Antibody variants against a minor tail protein

The site on this minor tail protein posed a mixed chemical problem. It consisted mostly of strands, with exposed hydrophobic side chains lying among acidic and other polar ones, so an antibody Fv had to cover the greasy surface while accommodating the charges beside it. All structures and all shifts in binding were computed, not measured.

Target sequence: MSAYPYEVHETEAHGTEVVLDAIVTTPGGEVVAGMATRGLGSWTFTLFDGHGGDASGFALDTADARNLLQFHAALLSRTLTAEAVAS

Starting design: VH: QVQLVQSGAEVKKPGASVKVSCKASGYTARISFMHWVRQAPGQGLEWMGRIMLADGAPKYAPRLQDRVTMTRDTSTSTVYMELSSLRSEDTAVYYCAREDYGGDSDNILSMYWGQGTTVTVSS VL: DVVMTQSPLSLPVTLGQPASISCKSSQSENALIILFNLNWFQQRPGQSPRRLIYKLSLRASGVPDRFSGSGSGTDFTLKISRVEAEDVGVYYCMQMAESPYTFGQGTRLEIK

This is the structural model for those sequences.
């Protein structure tokens, strides 16, 4: 069974403020893998484990934030797929 | 235009449970959290927890985690907060507050508040 | 838990004059994340809270530009450049970075 699809989206707010989000699509609905926002010239991110847990940090720039979200979304996709197969 | 309407006031005895509802109407952002915040009479604000609206994943304040449950019903756009084993110290106004990411063209984060629900715990 | 300490707790101000409210976070490994997730709320008498400032210094929608937020390290400030009668209420800082999210004690702003 192939891993669930995931996407990273960029939403521009107020010209210079950017929101990135990462979503894994499952048969049961969308699971948010993470998000990142740029404010005050810095990126902060939050990664979610799909079960209520999260961790936060800083990203260096837009490319770094996108890469962090993509990597985590890929990992979460595989984890959720494995959980579904095992159940 | 996002509006949050909470269920009505409740009077409970110690040891009982209360379930407060918060119904959302209007625009829905891709990423939204529903926070619950309470305020005891004459006191400040206390964060109780939040629920991710997309997947229902909750996070609770550690002090309350053994007594609080947050759920959502996507078909009615309603979030519920249930607090069990009530004590007189739980007497408070309970607020829901929705935080939207990227839903407002002017801001990266937007926040909307319910009107509050008074819960009184007395013998 | 990160403790948020506000001062003053009571702030009488003359109409048209500036006001300044201080908030300090207790020490944490996450001090920089707290800084970028520092919020200010206003609660007018008999009303639900309203977010004024998020991410340290960004004004929420509909908040007048006489409100500004700033900070560095563990020290944060909300400023009102010219106090108006409608500004009466209680102001709370809140960190939304490290669970549990925590508010300061509140500062009651009154017109003298």
């Amino acid at each position: 069974m192939s891993a669930y699809p995931y996407e990273v989206h960029e939403t521009e707010a107020h010209g210079t403020e950017v929101v990135l989000d990462a979503i894994v699509t499952t048969p049961g609905g969308e699971v948010v893998a993470g998000m990142a926002t740029r404010g005050l010239g810095s990126w902060t991110f939050t990664l979610f484990d799909g079960h209520g847990g999260d961790a936060s940090g800083f990203a260096l720039d837009t490319a770094d934030a996108r890469n962090l979200l993509q990597f985590h979304a890929a990992l979460l996709s595989r984890t959720l797929t494995a959980e579904a197969v095992a159940s | 235009q996002v509006q949050l309407v909470q269920s009505g006031a409740e009077v409970k005895k110690p040891g009982a449970s209360v379930k407060v509802s918060c119904k959302a109407s209007g625009y829905t952002a891709r990423i939204s959290f529903m926070h619950w915040v309470r305020q005891a009479p004459g006191q400040g604000l206390e964060w109780m927890g939040r629920i991710m609206l997309a997947d229902g994943a909750p996070k609770y304040a550690p002090r309350l985690q053994d007594r609080v449950t947050m759920t959502r019903d996507t078909s009615t756009s309603t979030v519920y907060m249930e607090l069990s084993s009530l004590r007189s110290e739980d007497t408070a106004v309970y607020y829901c507050a929705r935080e939207d990411y990227g839903g407002d063209s002017d801001n990266i984060l937007s926040m909307y508040w319910g009107q509050g629900t008074t819960v009184t715990v007395s013998s | 838990d990160v403790v948020m300490t506000q001062s003053p707790l009571s702030l009488p101000v003359t109409l048209g004059q500036p006001a300044s409210i201080s908030c300090k976070s207790s020490q944490s490994e996450n001090a920089l994340i707290i800084l970028f997730n520092l919020n200010w709320f206003q609660q007018r008498p008999g009303q639900s809270p309203r977010r004024l400032i998020y991410k340290l210094s960004l004004r929420a929608s509909g908040v007048p530009d006489r409100f500004s937020g700033s900070g560095s390290g563990t020290d944060f400030t909300l400023k009102i450049s010219r106090v108006e009668a409608e500004d009466v209420g209680v102001y709370y800082c809140m960190q939304m970075a490290e669970s549990p999210y925590t508010f300061g004690q509140g500062t009651r702003l009154e017109i003298k």

H: and L: mark the binder's heavy and light chains, each numbered sequentially, and unprefixed residues belong to the target. Each trial was built on the current lead, the best design up to that point.

In trial 1, changing H: lysine 59 to tryptophan greatly loosened the predicted grip on the target. This CDR-H2 lysine had formed a salt bridge with Asp54, which a bulky, neutral indole could not replace. That loss was a plausible cause, although the variant could not be placed reliably on the target.

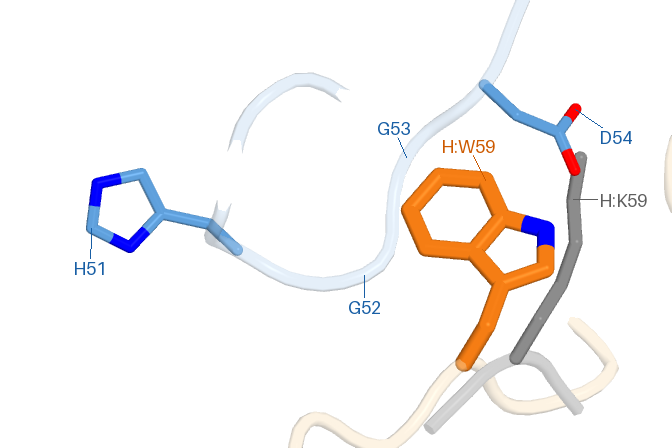
H: lysine 59 to tryptophan is shown near His51 and Asp54, with the old side chain gray, the new one orange and the target's residues blue. Only one of the repeated predictions is pictured each time, with dashes for its possible hydrogen bonds; the text follows the consensus of the predictions, so the two can differ.

In trial 2, with H: aspartate 55 to isoleucine, H: serine 105 to threonine and L: serine 57 to arginine, the target was predicted to find the antibody a far looser partner. H:Asp55 had rested against Val31 and hydrogen-bonded to the Val32 backbone, H:Ser105 had shared a backbone hydrogen bond with His14, and L:Ser57 had grazed Leu40. Isoleucine offered no side-chain hydrogen bond, but with three changes and no dependable structure, the cause remained open.

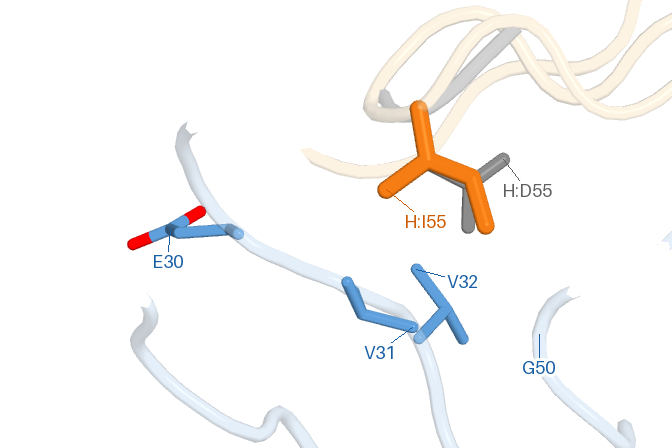
H: aspartate 55 to isoleucine is shown near Val31 and Val32, with the variant laid onto the earlier design's pose.

Trial 3 combined H: aspartate 55 to isoleucine, H: isoleucine 108 to tyrosine and L: phenylalanine 36 to tyrosine, and was computed to be weaker than the current lead. H:Ile108 in CDR-H3 had nestled among Ala13, Glu17, Val19 and Thr37, while L:Phe36 in CDR-L1 had covered Leu40 and Phe58. The tyrosines may have added unwelcome bulk or polarity, but their placement was uncertain.

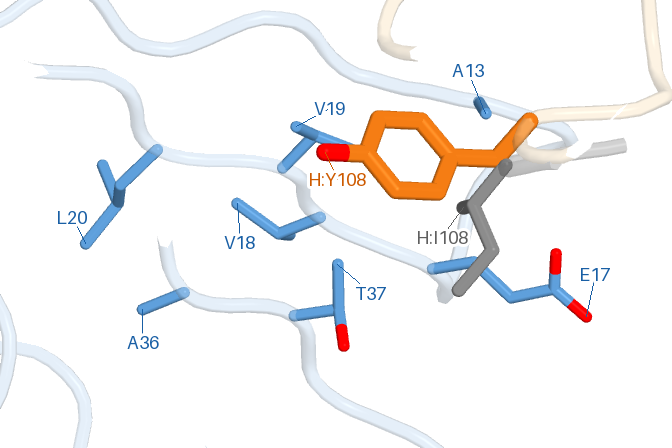
H: isoleucine 108 to tyrosine is shown near Ala13, Glu17, Val19 and Thr37, overlaid on the earlier design's pose.

In trial 4, in the presence of H: phenylalanine 33 to alanine, H: glycine 102 to leucine and H: asparagine 107 to aspartate, modelled binding appeared sharply diminished. H:Phe33 in CDR-H1 had lain against Met35 and Phe48, whereas the two CDR-H3 residues had only brushed the target. No trustworthy complex emerged, and removal of the aromatic ring was just one possible explanation.

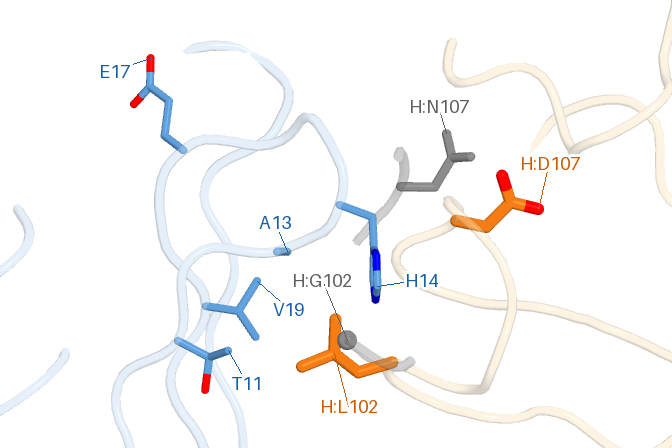
H: glycine 102 to leucine and H: asparagine 107 to aspartate are shown near Thr11, Ala13 and Val19.

Trial 5, H: arginine 50 to lysine, probably made a worse binder, according to the prediction. This CDR-H2 arginine had supplied the other salt bridge to Asp54. Lysine kept the charge, suggesting that arginine's reach or its several hydrogen-bond donors mattered, though the new geometry was unresolved.

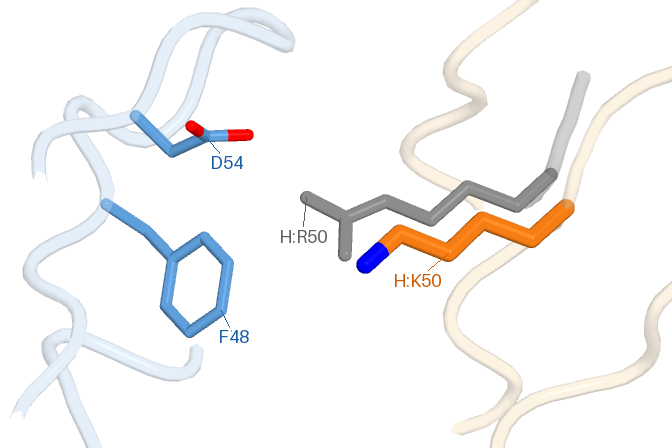
H: arginine 50 to lysine is shown with Phe48 and Asp54.

Introduced in trial 6, H: aspartate 55 to tyrosine produced a predicted loss in binding. The short CDR-H2 aspartate had sat beside Val31 while bonding to the Val32 backbone. A large ring may have been unable to keep that arrangement, but the model gave it no clear position.

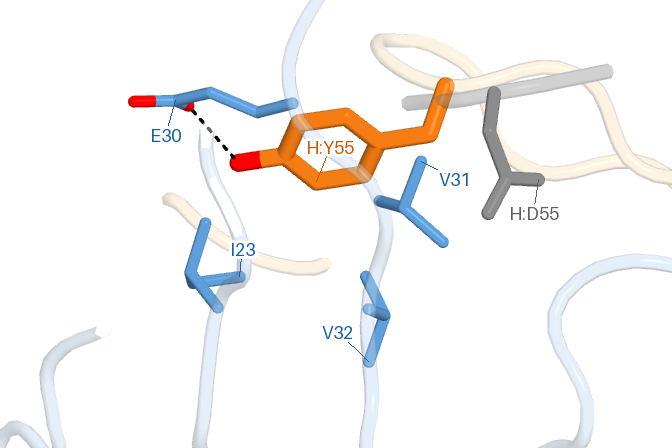
H: aspartate 55 to tyrosine is shown near Glu30, Val31 and Val32.

In trial 7, grafting L: serine 57 to valine onto the current lead loosened its modelled grip. This CDR-L2 serine had made only glancing contact with Leu40, and the variant had no reliable placement, so the contacts did not explain the loss.

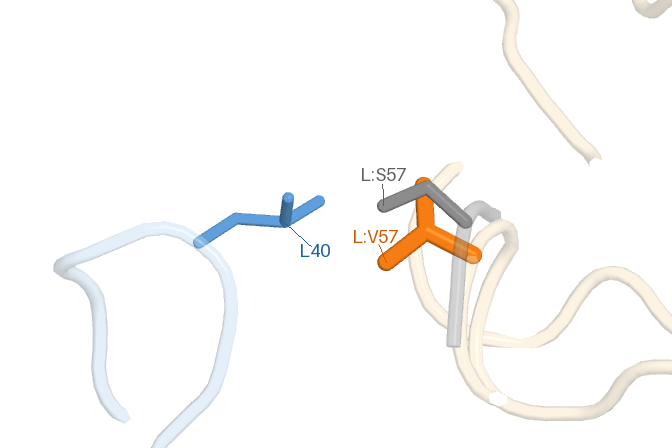
L: serine 57 to valine is shown beside Leu40.

In trial 8, L: isoleucine 33 to leucine was predicted to give the target a much tighter partner. The CDR-L1 isoleucine had contacted Ser56 and Phe58, and leucine kept both while reaching Thr44 and Gly57. Moving the branch one carbon farther from the backbone apparently let the same hydrophobic volume fit the strands better. This variant replaced the starting design as the current lead.

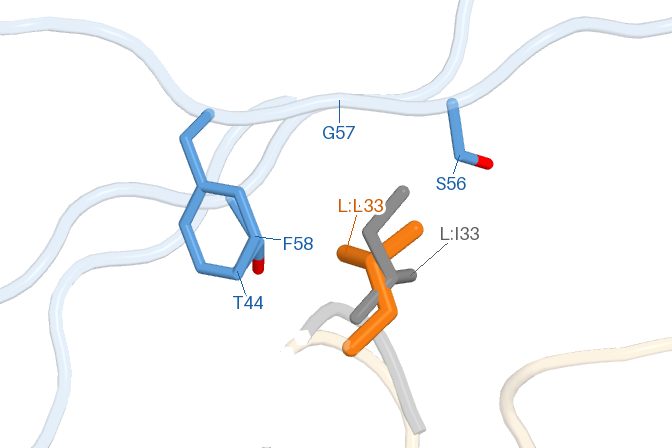
L: isoleucine 33 to leucine is shown with Thr44, Ser56, Gly57 and Phe58.

Trial 9, H: isoleucine 31 to tyrosine, came out far weaker than the current lead in the prediction. The CDR-H1 isoleucine had fitted against Asp21 and Val32. Tyrosine may have been too large for that space, although no firm structure was available to show it.

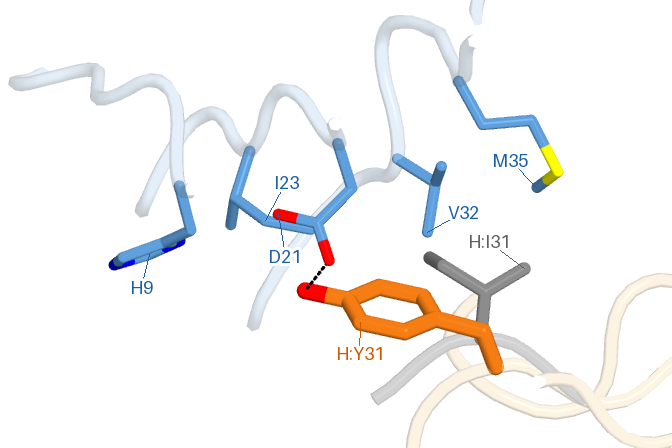
H: isoleucine 31 to tyrosine is shown near Asp21, Ile23 and Val32.

With H: aspartate 55 to alanine, H: serine 105 to arginine and H: isoleucine 108 to leucine in trial 10, computed binding appeared greatly reduced. H:Ala55 touched Val31 but lacked the bond to Val32, and H:Arg105 gave up the backbone bond to His14 and merely skimmed Ala13. H:Arg30 also lost its hydrogen bond to His9. H:Leu108 added Val18 and L:Leu58 met Glu17, but the extra packing seemingly could not repay the lost hydrogen bonds.

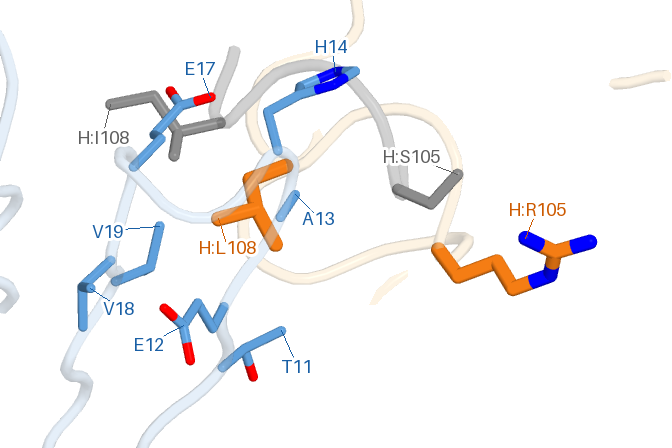
H: isoleucine 108 to leucine and H: serine 105 to arginine are shown near Ala13, His14, Glu17, Val18 and Val19.

Trial 11 joined H: isoleucine 31 to tyrosine, H: aspartate 106 to proline and L: leucine 32 to glutamate, and was expected to be a far worse binder. H:Tyr31 left Asp21 and Val32 for Ile23 and a hydrogen bond to Glu30. Its neighbour H:Arg30 switched its salt bridge from Asp21 to Glu30 and lost its packing against His9, while H:Asp55 lost its bond to Val32. H:Pro106 made no lasting contact, and L:Glu32 still met Phe58. As in trial 9, the tyrosine may have disturbed its surroundings, outweighing new contacts elsewhere with His14 and Glu17.

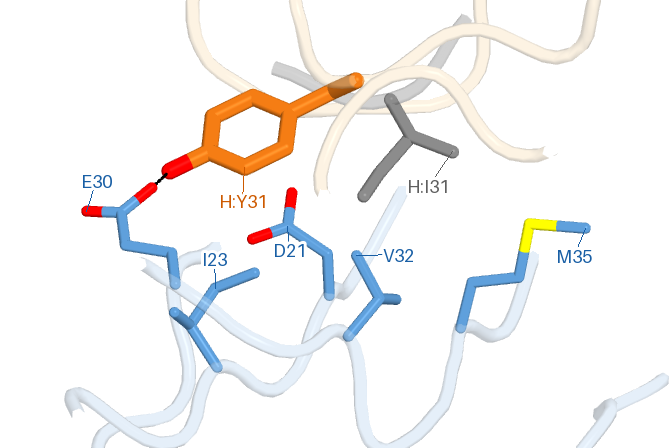
H: isoleucine 31 to tyrosine is shown with Asp21, Ile23, Glu30 and Val32.

Introduced together in trial 12, H: isoleucine 31 to valine, H: tyrosine 101 to leucine and H: serine 110 to proline produced a large predicted gain in binding. The smaller H:Val31 retained Asp21 and Val32, and H:Asp55 regained contact with Val31. In CDR-H3, H:Leu101 kept Met35 and exchanged Thr37 for Val19. Neither serine nor proline at H:110 consistently touched the target, though proline may have stiffened the loop. No single change could be credited, and all three passed into the current lead.

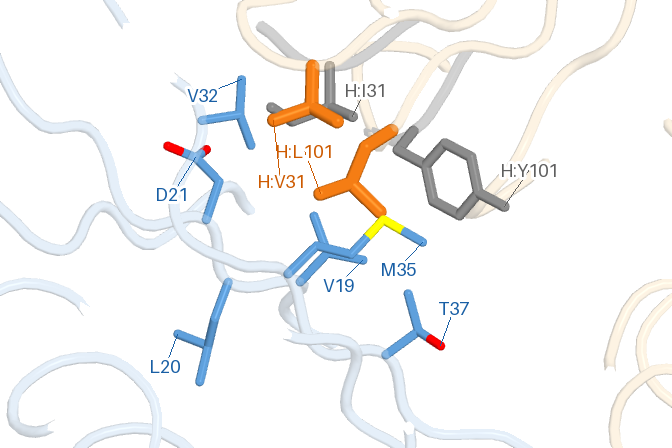
H: tyrosine 101 to leucine and H: isoleucine 31 to valine are shown near Val19, Asp21, Val32 and Met35.

In trial 13, adding H: aspartate 55 to asparagine, H: isoleucine 108 to leucine and H: leucine 109 to phenylalanine severely loosened the predicted grip. H:Asp55 had held Val31 and Val32, H:Ile108 had covered Ala13 and Val19, and H:Leu109 had lacked a stable contact. The new interface could not be modelled with confidence. Another replacement of H:Asp55 had accompanied a loss, which was suggestive but did not isolate the cause.

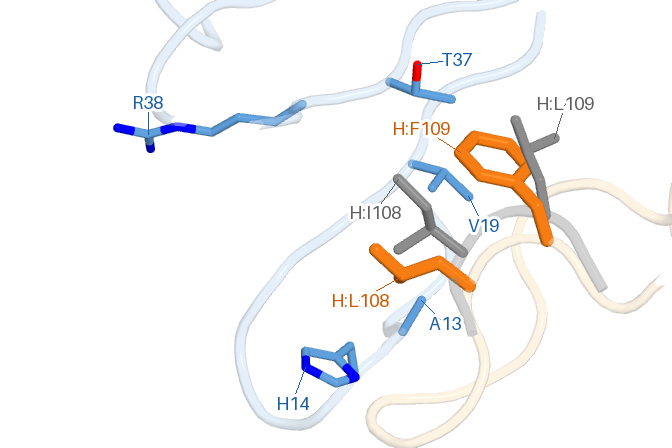
H: isoleucine 108 to leucine and H: leucine 109 to phenylalanine are shown near Ala13, Val19 and Thr37, overlaid on the earlier design's pose.

In trial 14, H: valine 31 to isoleucine, H: proline 58 to alanine and H: leucine 109 to phenylalanine were predicted to make a looser partner. H:Ile31 met the same residues as valine, H:Ala58 in CDR-H2 kept a faint contact with Gly52 but not His51, and H:Phe109 reached Thr37. The extra bulk at H:31 may have been costly, but these contacts did not clearly account for the result.

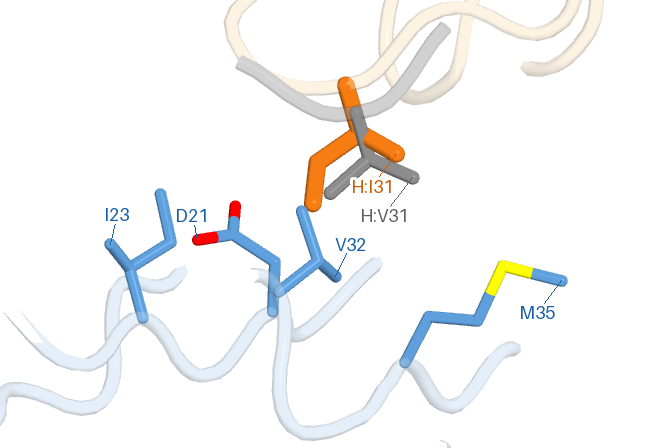
H: valine 31 to isoleucine is shown near Asp21, Ile23 and Val32.

Trial 15 combined H: proline 58 to alanine, H: leucine 101 to tyrosine and H: leucine 109 to phenylalanine, and was computed to be stronger than the current lead. H:Tyr101 added Thr37 to Val19 and Met35, and H:Phe109 lay across Glu17, Val19 and Thr37. H:Ala58, like proline, only brushed His51 and Gly52. Elsewhere, H:Ile108 gained Val18, L:Leu58 gained Gly39 and framework L:Tyr54 hydrogen-bonded to Glu17, while H:Ser105 lost its bond to His14. Since two of these changes also appeared in trial 14, their value seemed to depend on H:Val31, H:Tyr101 or both, perhaps because the two rings worked together. All three were kept.

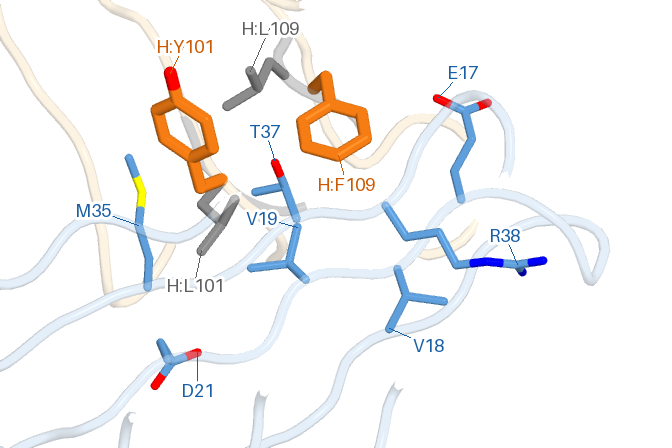
H: leucine 101 to tyrosine and H: leucine 109 to phenylalanine are shown with Glu17, Val19, Met35 and Thr37.

The trial 15 design was the best overall, with a confidently modelled interface and far better predicted binding than the start. It differed from the start by L:Leu33, H:Val31, H:Ala58, H:Phe109 and H:Pro110, with H:Tyr101 restored.

Final design: VH: QVQLVQSGAEVKKPGASVKVSCKASGYTARVSFMHWVRQAPGQGLEWMGRIMLADGAAKYAPRLQDRVTMTRDTSTSTVYMELSSLRSEDTAVYYCAREDYGGDSDNIFPMYWGQGTTVTVSS VL: DVVMTQSPLSLPVTLGQPASISCKSSQSENALLILFNLNWFQQRPGQSPRRLIYKLSLRASGVPDRFSGSGSGTDFTLKISRVEAEDVGVYYCMQMAESPYTFGQGTRLEIK

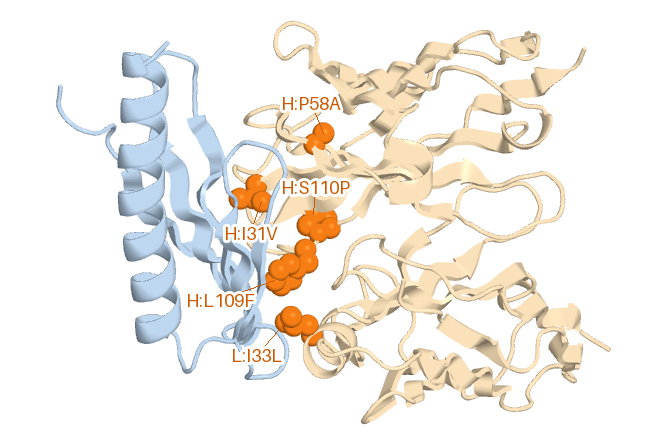
The final complex is shown with the target pale blue, the binder pale orange and the side chains that differ from the start as orange spheres.

The predictions favored closely fitted hydrophobic side chains surrounded by specific polar anchors. The anchors were H:Arg50 and H:Lys59 at Asp54, H:Arg30 at His9 and Asp21, and H:Asp55 at the Val32 backbone. The preferred packing used a small branched residue at H:31, leucine at L:33 beside L:Leu32 and L:Phe36 around Phe58, and H:Phe33 and H:Met52 against Phe48. Around Val19, the best combination had aromatic rings at H:101 and H:109 alongside H:Ile108, with proline at H:110. The predictions argued against tyrosine at H:31 or H:55, valine at L:57, disturbing either partner of Asp54, and trading backbone hydrogen bonds wholesale for extra packing.